The target is glutamate racemase from an unclassified Veillonella.

Target sequence: MTPIQKELPIGVFDSGIGGLSVLSVLAQEFPEEDFIYVGDSANNPVGNRPIEEIEGIATKIAEFLVAQPVKLIVIACNTFSVVALDKLSKQFDVPIVGMAQGIHDALRIKVKQKRKGPLGIMATVATINSHKHMDAVHTLKPHVKVVEQGCKDLAACIEEGHLDDAVLRHCAKEYVQPLVEANVEVAILGCTHYPLVEPILRELAKEQICFVDPAWETSDAVGAILYGEDLEQTSGRKGSIQVCVTSHADRVTSIVQDIFKDTSLEAKLITL

Starting nanobody, numbered sequentially along the chain: EVQLVESGGGLVQAGGSLRLSCVASGIDLDLFLTAWYRQPPGNERDWVATIKVKKTDYADSVKGRFTVSRDNAKNTLYLQMNSLEPEDTATYYCWDLDSIIWGQGTLVTVSS

Co-folded model of the target and the binder:
Amino acid sequence: MTPIQKELPIGVFDSGIGGLSVLSVLAQEFPEEDFIYVGDSANNPVGNRPIEEIEGIATKIAEFLVAQPVKLIVIACNTFSVVALDKLSKQFDVPIVGMAQGIHDALRIKVKQKRKGPLGIMATVATINSHKHMDAVHTLKPHVKVVEQGCKDLAACIEEGHLDDAVLRHCAKEYVQPLVEANVEVAILGCTHYPLVEPILRELAKEQICFVDPAWETSDAVGAILYGEDLEQTSGRKGSIQVCVTSHADRVTSIVQDIFKDTSLEAKLITL
Amino acid sequence: EVQLVESGGGLVQAGGSLRLSCVASGIDLDLFLTAWYRQPPGNERDWVATIKVKKTDYADSVKGRFTVSRDNAKNTLYLQMNSLEPEDTATYYCWDLDSIIWGQGTLVTVSS
Repeated sequence: MTPIQKELPIGVFDSGIGGLSVLSVLAQEFPEEDFIYVGDSANNPVGNRPIEEIEGIATKIAEFLVAQPVKLIVIACNTFSVVALDKLSKQFDVPIVGMAQGIHDALRIKVKQKRKGPLGIMATVATINSHKHMDAVHTLKPHVKVVEQGCKDLAACIEEGHLDDAVLRHCAKEYVQPLVEANVEVAILGCTHYPLVEPILRELAKEQICFVDPAWETSDAVGAILYGEDLEQTSGRKGSIQVCVTSHADRVTSIVQDIFKDTSLEAKLITL
Repeated sequence: EVQLVESGGGLVQAGGSLRLSCVASGIDLDLFLTAWYRQPPGNERDWVATIKVKKTDYADSVKGRFTVSRDNAKNTLYLQMNSLEPEDTATYYCWDLDSIIWGQGTLVTVSS
């Protein structure tokens, strides 16, 4: 691997602002790495589109990132990860990493914190209906009870910028309360939007539930690739974050500044 | 095709030691999160230890007694088990983060 390739940024993408939760974890875990984030907000939402259309959208974003260039792409979206990871990995030479499911961390937390109740899964209705998280849990623990909660409106509510207000609390309560009533003590956040509001979810659960963000497992996979491909940044300097969106740049700028507590960050409007 | 093969189990008296091995093929262990799980008789598999590129973590019941390590040249994951107790009796499995495939496991029996 040439020294020039190590110096390239990591590309991170999502259909909207949800992937900023993943970017936040990555920036925390890899403080010397440079990041380019793309939120294709002009095509949001993507979850209800035909598979071929979702693949096409993801391909255009990956083409943009490769042209910057980047040394690694992280698909910071559960839907894009499920639908497009295999196609993009075959099409592009750069390493591409999708979202982890958070199962390993959830089971470790249950052991370390002695949390006995059923395992909760909060995700979009489409993700819940796939049963991918439940099936993966049952591969490891076939008798563990899993409580699946489809959160019809939660991602959209967060995408509109409701991060800590009465609108969010009203929306989220509908989805948290059934988990509390089922005695869930550990729940996986199976949508990248949900960690953005994790403190509110914890409040609504009256601290009964430890919420697991799969971005941490995803960051472990990223770290493994950076090490194994000799791509780790060695500058010794704090890395940079560049945020690009295809619509609503002013609103996204406010959200980015709040998430990163950095008023110098701005979302740049781009065309794909 | 991904294949994981565990070995090194056996019968040991309490206080004894064993070293388990997990040889991988079809996957490069140094690129992914790997872990040890164990299944006590009549029970489900439980997490034991995790090794990441730069970090290790352990279940409280084995911390200080078990050590996970990796030999990248041999594509092999190890679990060094010291000060074994009867409660450590289980079939031990290795696991990769993105793999759905378990190996056959290796049985450890700790007698008092």

All structures and outcomes here are model predictions, untested by experiment.

## Step 1: Positions 30 and 31

The binder's Asp30 grazes the target's Ala224, and Leu31 rests against the target's Gly228. Does mutating aspartate 30 to asparagine and leucine 31 to isoleucine make the binder stick better?

No, predicted binding stays roughly where it was, and the starting design remains the incumbent. Asn30 brushes the target's Tyr227 and Gly228, while Ile31 finds no steady partner. The lost leucine contact seems to matter little.

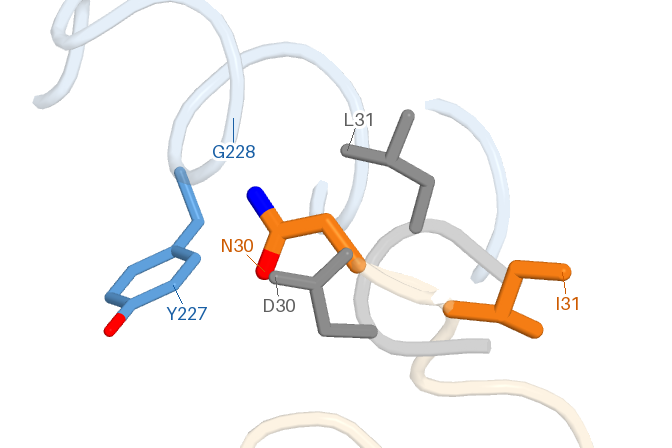
Leucine 31 to isoleucine and aspartate 30 to asparagine near the target's Tyr227 and Gly228, with old side chains gray (overlaid on the new pose), new ones orange and target residues blue. In every panel, a dashed line is a polar contact in that particular model; only those that persist from model to model count as bonds in the text.

## Step 2: Positions 31 and 53

Leu31 touches the target's Gly228, and Val53 in CDR2 sits against the target's Ala224 and Tyr227. Is binding preserved, improved or reduced by leucine 31 to valine with valine 53 to leucine?

Reduced, the model predicts, and it cannot place the variant reliably. Since position 31 has already tolerated a change, the longer Leu53 may be crowding the target's helix, though neither mutation is tested alone.

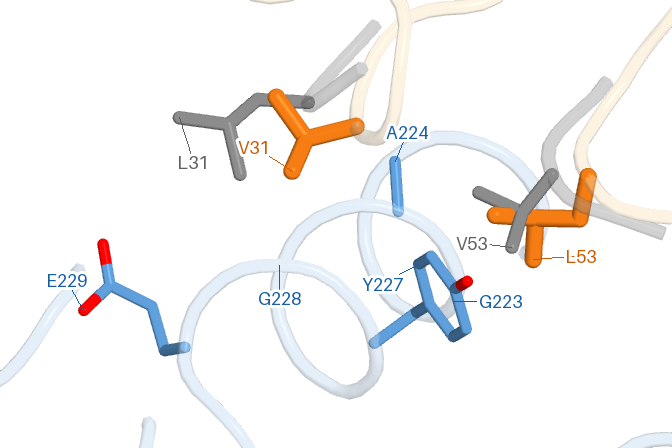
Leucine 31 to valine and valine 53 to leucine near the target's Ala224, Tyr227 and Gly228.

## Step 3: Positions 54, 99 and 100

Lys54 forms a salt bridge with the target's Glu232. In CDR3, Ser99 has no steady partner and Ile100 skims the target's Thr139. How do lysine 54 to arginine, serine 99 to arginine and isoleucine 100 to lysine rate?

Most likely beneficial, with a large predicted gain, and this becomes the incumbent. Arg54 keeps the bridge and also lies against the target's Tyr227, Lys100 hydrogen-bonds to the target's Gln101, and Arg99 stays free. The binder's Phe32 and Leu33 gain contact with the target's Ala224, Phe32 also meets Tyr227, and Leu31 lets go. Arginine's flat, charged tip plausibly suits a site offering both a ring and an acid, but the three mutations share the credit.

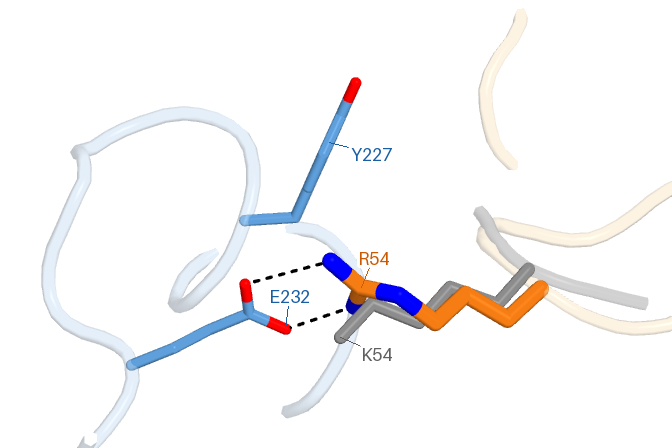
Lysine 54 to arginine beside the target's Tyr227 and Glu232.

## Step 4: Positions 33, 50 and 97

Leu33 lies against the target's Asp220 and Ala224. Thr50 hydrogen-bonds to the target's His104, which Leu97 also touches. Do leucine 33 to lysine, threonine 50 to isoleucine and leucine 97 to phenylalanine help?

No, they make predicted binding much worse, and no dependable arrangement emerges. Isoleucine lacks threonine's hydroxyl, lysine brings charge to a packed position, and phenylalanine adds bulk. Any of these could be responsible.

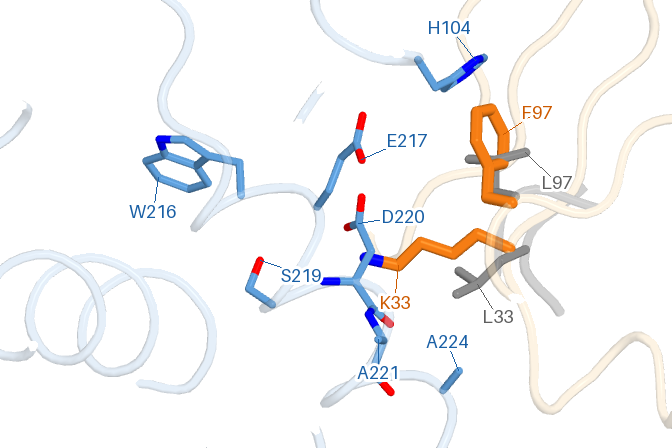
Leucine 33 to lysine and leucine 97 to phenylalanine, overlaid on the incumbent's pose near the target's His104, Asp220 and Ala224.

## Step 5: Positions 33 and 54

Leu33 contacts the target's Asp220 and Ala224, and Arg54 engages the target's Tyr227 and Glu232. Is binding preserved, improved or reduced after leucine 33 to phenylalanine and arginine 54 to tyrosine?

Sharply reduced in the prediction, with the binder's placement left uncertain. Tyrosine cannot form the salt bridge, and a rigid ring may not fit where leucine does.

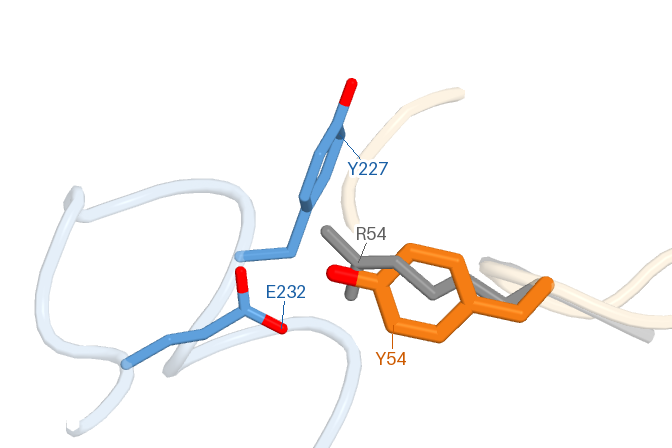
Arginine 54 to tyrosine, overlaid on the incumbent's pose beside the target's Tyr227 and Glu232.

## Step 6: Positions 52 and 57

Lys52 pairs with the target's Asp220, while Asp57 bridges to the target's Arg108 and Lys112. How should we rate lysine 52 to arginine with aspartate 57 to asparagine?

Very harmful, most likely, as the model no longer settles on a complex. Asparagine gives up the charge that complements two basic residues. Arginine stays positive, but its broader tip may fit poorly, so even these conservative swaps look costly together.

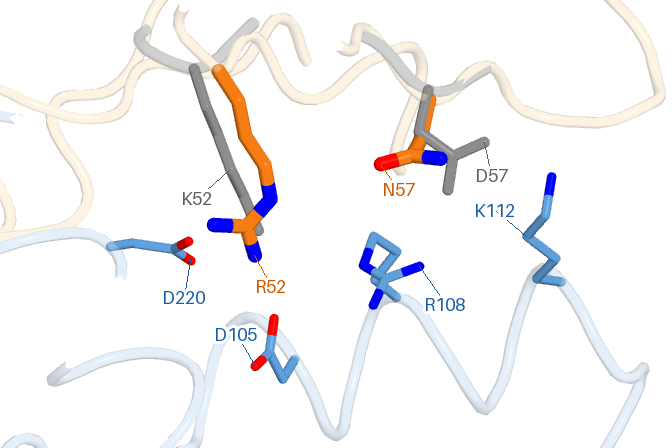
Lysine 52 to arginine and aspartate 57 to asparagine, overlaid on the incumbent's pose near the target's Arg108, Lys112 and Asp220.

## Step 7: Positions 35 and 54

Ala35 just reaches the target's His104, and Arg54 holds the target's Tyr227 and Glu232. Does alanine 35 to threonine with arginine 54 to tyrosine tighten binding?

No, binding is predicted to be far worse, without a trustworthy pose. Tyr54 has now fared badly with two different companions, which suggests that this position needs its positive charge, although Thr35 could also contribute.

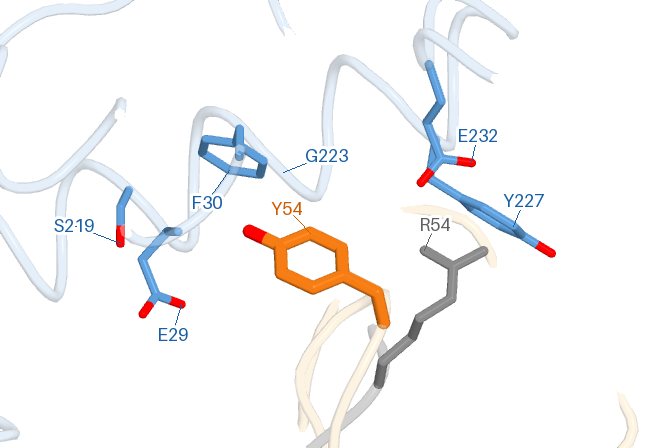
Arginine 54 to tyrosine near the target's Glu29, Tyr227 and Glu232.

## Step 8: Positions 50, 52 and 53

In CDR2, Thr50 bonds to the target's His104, Lys52 to its Asp220, and Val53 leans on its Ala224 and Tyr227. Is binding preserved, improved or reduced by threonine 50 to asparagine, lysine 52 to tyrosine and valine 53 to glutamine?

Greatly reduced, by prediction, and the docking becomes unreliable. The variant removes a charge pair, alters a hydrogen-bonding group and puts a polar side chain on a hydrophobic patch. Their separate costs are unknown.

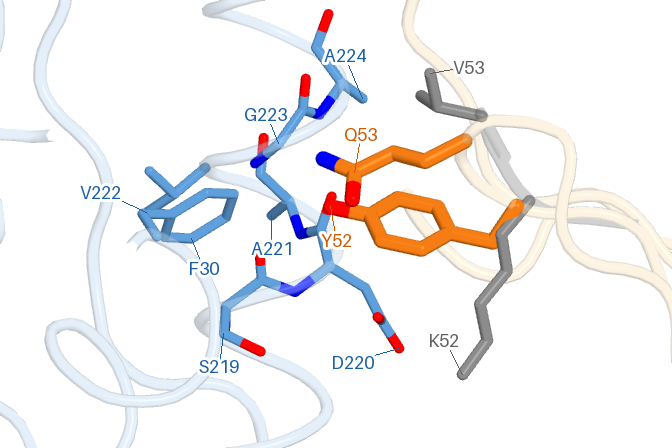
Lysine 52 to tyrosine and valine 53 to glutamine, overlaid on the incumbent's pose near the target's Asp220 and Ala224.

## Step 9: Positions 33, 52 and 59

Leu33 touches the target's Asp220 and Ala224, Lys52 pairs with that aspartate, and Ala59 grazes the target's Val111. How do leucine 33 to proline, lysine 52 to isoleucine and alanine 59 to phenylalanine rate?

Most likely very harmful, with no convincing complex predicted. Isoleucine cannot balance the aspartate's charge, proline may distort CDR1, and phenylalanine may need more room than is available.

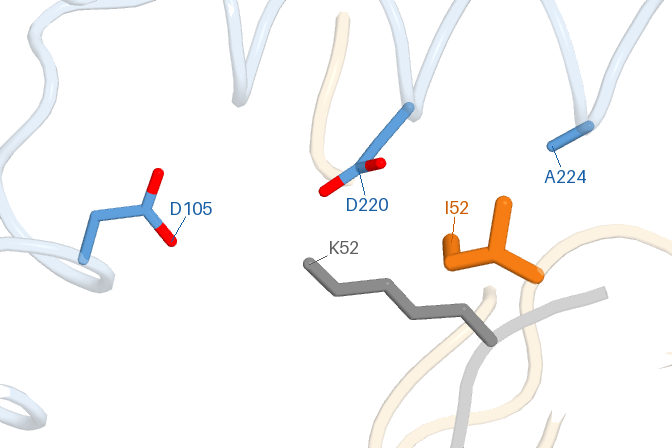
Lysine 52 to isoleucine near the target's Asp105, Asp220 and Ala224.

## Step 10: Positions 35 and 98

Ala35 and Asp98 lightly touch the target's His104 and Ala221, respectively. Do alanine 35 to leucine and aspartate 98 to glutamate make the binder hold on better?

No, predicted binding is much worse. Leu35 now presses on the target's His104, and Glu98 reaches the target's Ile225. However, the binder's Trp95 takes over Thr50's hydrogen bond to the histidine and leaves the target's Leu140, while Leu33 loses the target's Ala224. Added bulk seems to rearrange a well-fitted region, so new contacts need not mean better binding.

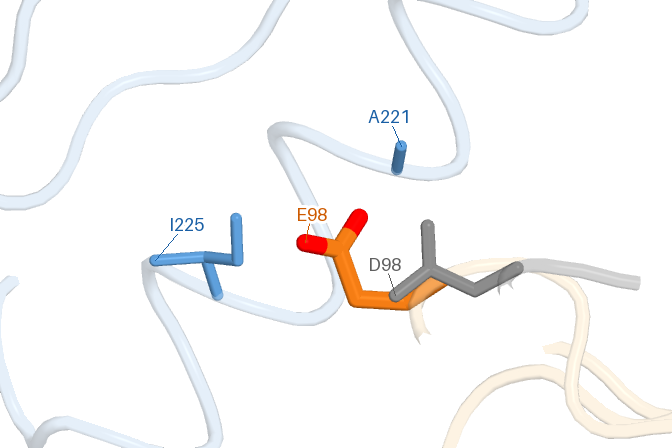
Aspartate 98 to glutamate beside the target's Ala221 and Ile225.

## Step 11: Positions 32 and 33

Phe32 covers the target's Ala224, Tyr227 and Gly228, and Leu33 meets the target's Asp220 and Ala224. Is binding preserved, improved or reduced following phenylalanine 32 to tyrosine and leucine 33 to aspartate?

Heavily reduced, the model predicts, and it finds no clear placement. Tyrosine retains the ring, so the likelier culprit is Asp33, which replaces a nonpolar side chain with a negative charge beside the target's own aspartate.

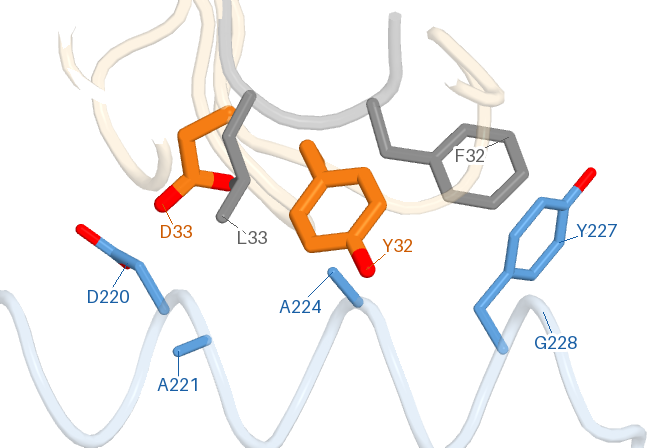
Phenylalanine 32 to tyrosine and leucine 33 to aspartate, overlaid on the incumbent's pose near the target's Asp220, Ala224 and Tyr227.

## Step 12: Positions 30 and 98

Asp30 now has no steady partner, and Asp98 skims the target's Ala221. How does aspartate 30 to asparagine with aspartate 98 to glutamine rate?

Beneficial, according to the prediction, and both mutations enter the incumbent. Asn30 stays free, Gln98 brushes the target's Ala221 and Ala224, and the binder's Glu44 gains a hydrogen bond to the backbone of the target's His143. These modest changes explain little. Shedding negative charge may help near a helix that carries the target's Asp220.

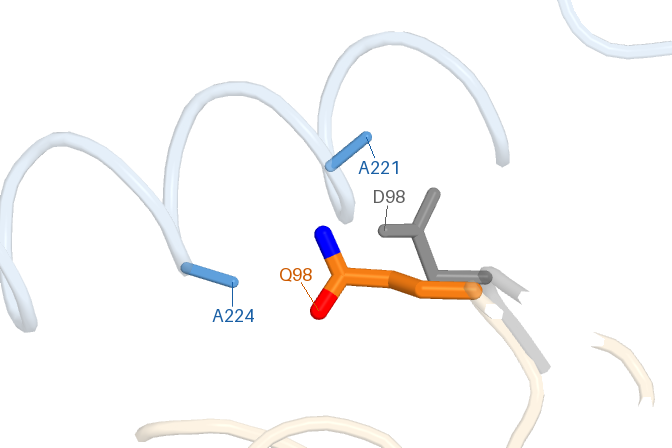
Aspartate 98 to glutamine beside the target's Ala221 and Ala224.

## Step 13: Positions 32 and 34

Phe32 rests on the target's Ala224, Tyr227 and Gly228, while Thr34 makes no lasting target contact. Does phenylalanine 32 to tyrosine with threonine 34 to methionine strengthen binding?

Yes, it improves predicted binding, and the pair is carried forward. Tyr32 keeps the same partners, and Met34 has none. The binder's Tyr37 gains the target's Leu140 and Trp102 bonds to the backbone of the target's Thr139, though Asn72 loses a hydrogen bond to the target's Tyr227. Subtle reseating may explain the gain, with neither mutation isolated. The result also strengthens the case against Asp33 in step 11.

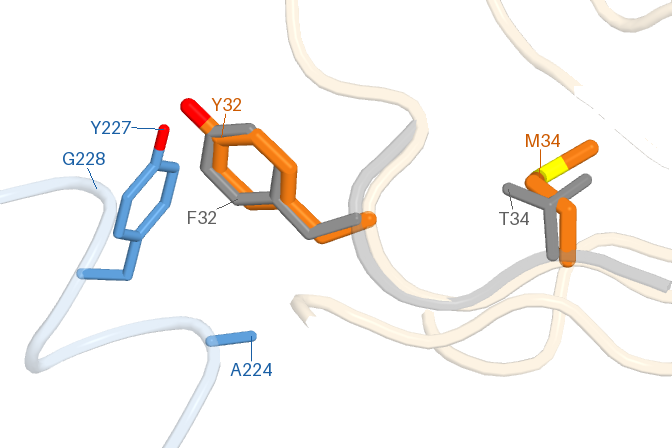
Phenylalanine 32 to tyrosine and threonine 34 to methionine, with the target's Ala224, Tyr227 and Gly228.

## Step 14: Positions 32 and 55

Tyr32 spans the target's Ala224, Tyr227 and Gly228, and Lys55 forms a salt bridge with the target's Glu29. Is binding preserved, improved or reduced by tyrosine 32 to aspartate and lysine 55 to tyrosine?

Reduced, in the model. Asp32 only skims the target's Ala224 and Tyr227, Tyr55 finds no steady partner, and the binder's Arg54 slips off that target tyrosine. Losing the ring's broad surface, the charge pair or both probably accounts for the decline.

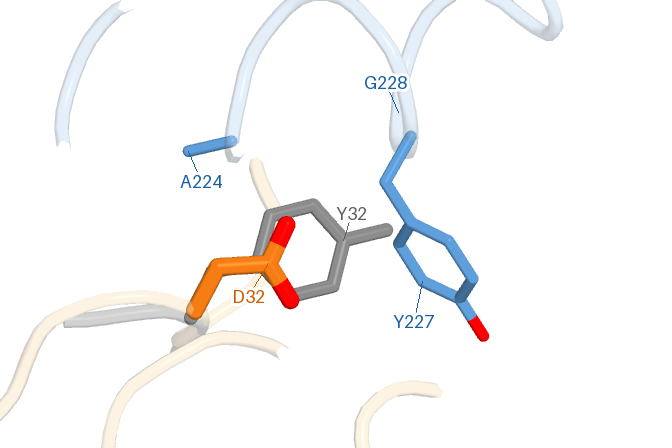
Tyrosine 32 to aspartate beside the target's Ala224, Tyr227 and Gly228.

## Step 15: Positions 33, 53 and 54

Leu33, Val53 and Arg54 together contact the target's Asp220, Ala224, Tyr227 and Glu232. How do leucine 33 to aspartate, valine 53 to alanine and arginine 54 to isoleucine rate?

Most likely very harmful, and the predicted pose is uncertain. Asp33 again risks repulsion, alanine offers less packing surface, and isoleucine cannot make a salt bridge.

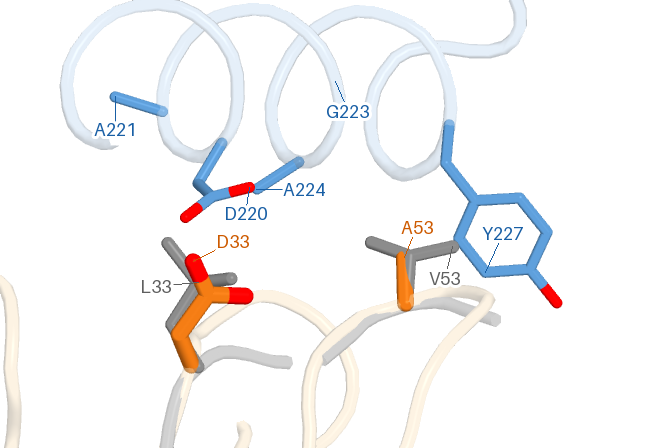
Valine 53 to alanine and leucine 33 to aspartate, overlaid on the incumbent's pose near the target's Asp220, Ala224 and Tyr227.

## Step 16: Positions 29 and 31

Neither Leu29 nor Leu31 steadily touches the target in the incumbent. Do leucine 29 to valine and leucine 31 to isoleucine improve its grip?

No, predicted binding is about the same, so the incumbent stands. Both new residues remain off the interface, which probably explains the tolerance, although the binder's Arg54 loses its packing against the target's Tyr227.

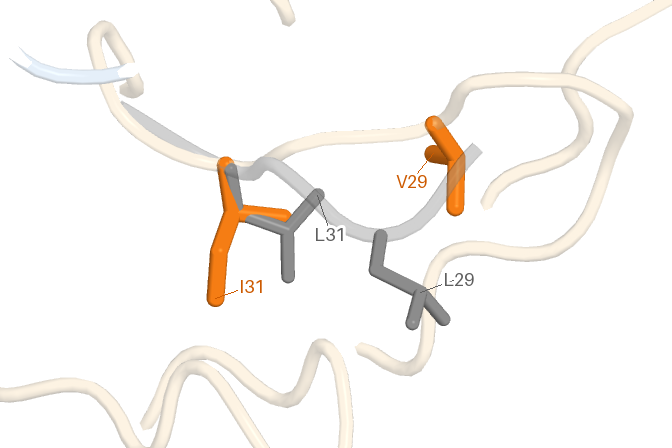
Leucine 29 to valine and leucine 31 to isoleucine, with no target residue close enough to draw.

## What this target wants

The best design comes from step 13 and carries Asn30, Tyr32, Met34, Arg54, Gln98, Arg99 and Lys100. It is predicted to bind far better than the start, with a confidently modelled interface.

Its sequence: EVQLVESGGGLVQAGGSLRLSCVASGIDLNLYLMAWYRQPPGNERDWVATIKVRKTDYADSVKGRFTVSRDNAKNTLYLQMNSLEPEDTATYYCWDLQRKIWGQGTLVTVSS

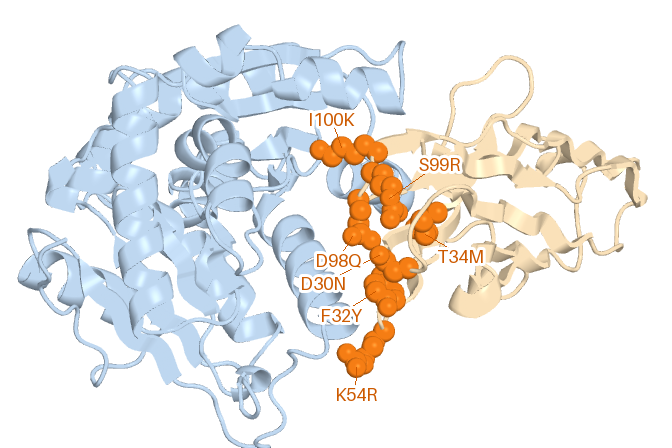
The final complex, with the target pale blue, the binder pale orange and side chains that differ from the start as orange spheres.

Against the target's helix from Asp220 to Gly228, the predictions favor an aromatic ring at binder position 32, leucine at 33 and compact valine at 53. They also favor matched charges in CDR2: Lys52, Arg54 and Lys55 face the target's Asp220, Glu232 and Glu29, while Asp57 faces its Arg108 and Lys112.

Around the target's His104, they favor the binder's hydrogen-bonding Tyr37 and Thr50, nonpolar Leu97 and small Ala35. In CDR3, the best design has neutral Gln98, Lys100 reaching the target's Gln101, and Trp95 covering the target's Thr139 and Leu140. The framework's Trp47 and Trp102 add packing, and Asp46 pairs with the target's Lys141, though none of these three is varied.

The predictions argue against acids at binder positions 32 and 33, extra bulk near the target's His104, and removal of CDR2's charges, while conservative changes at 29 to 31 appear tolerated. Because every step combines mutations, these preferences remain inferences.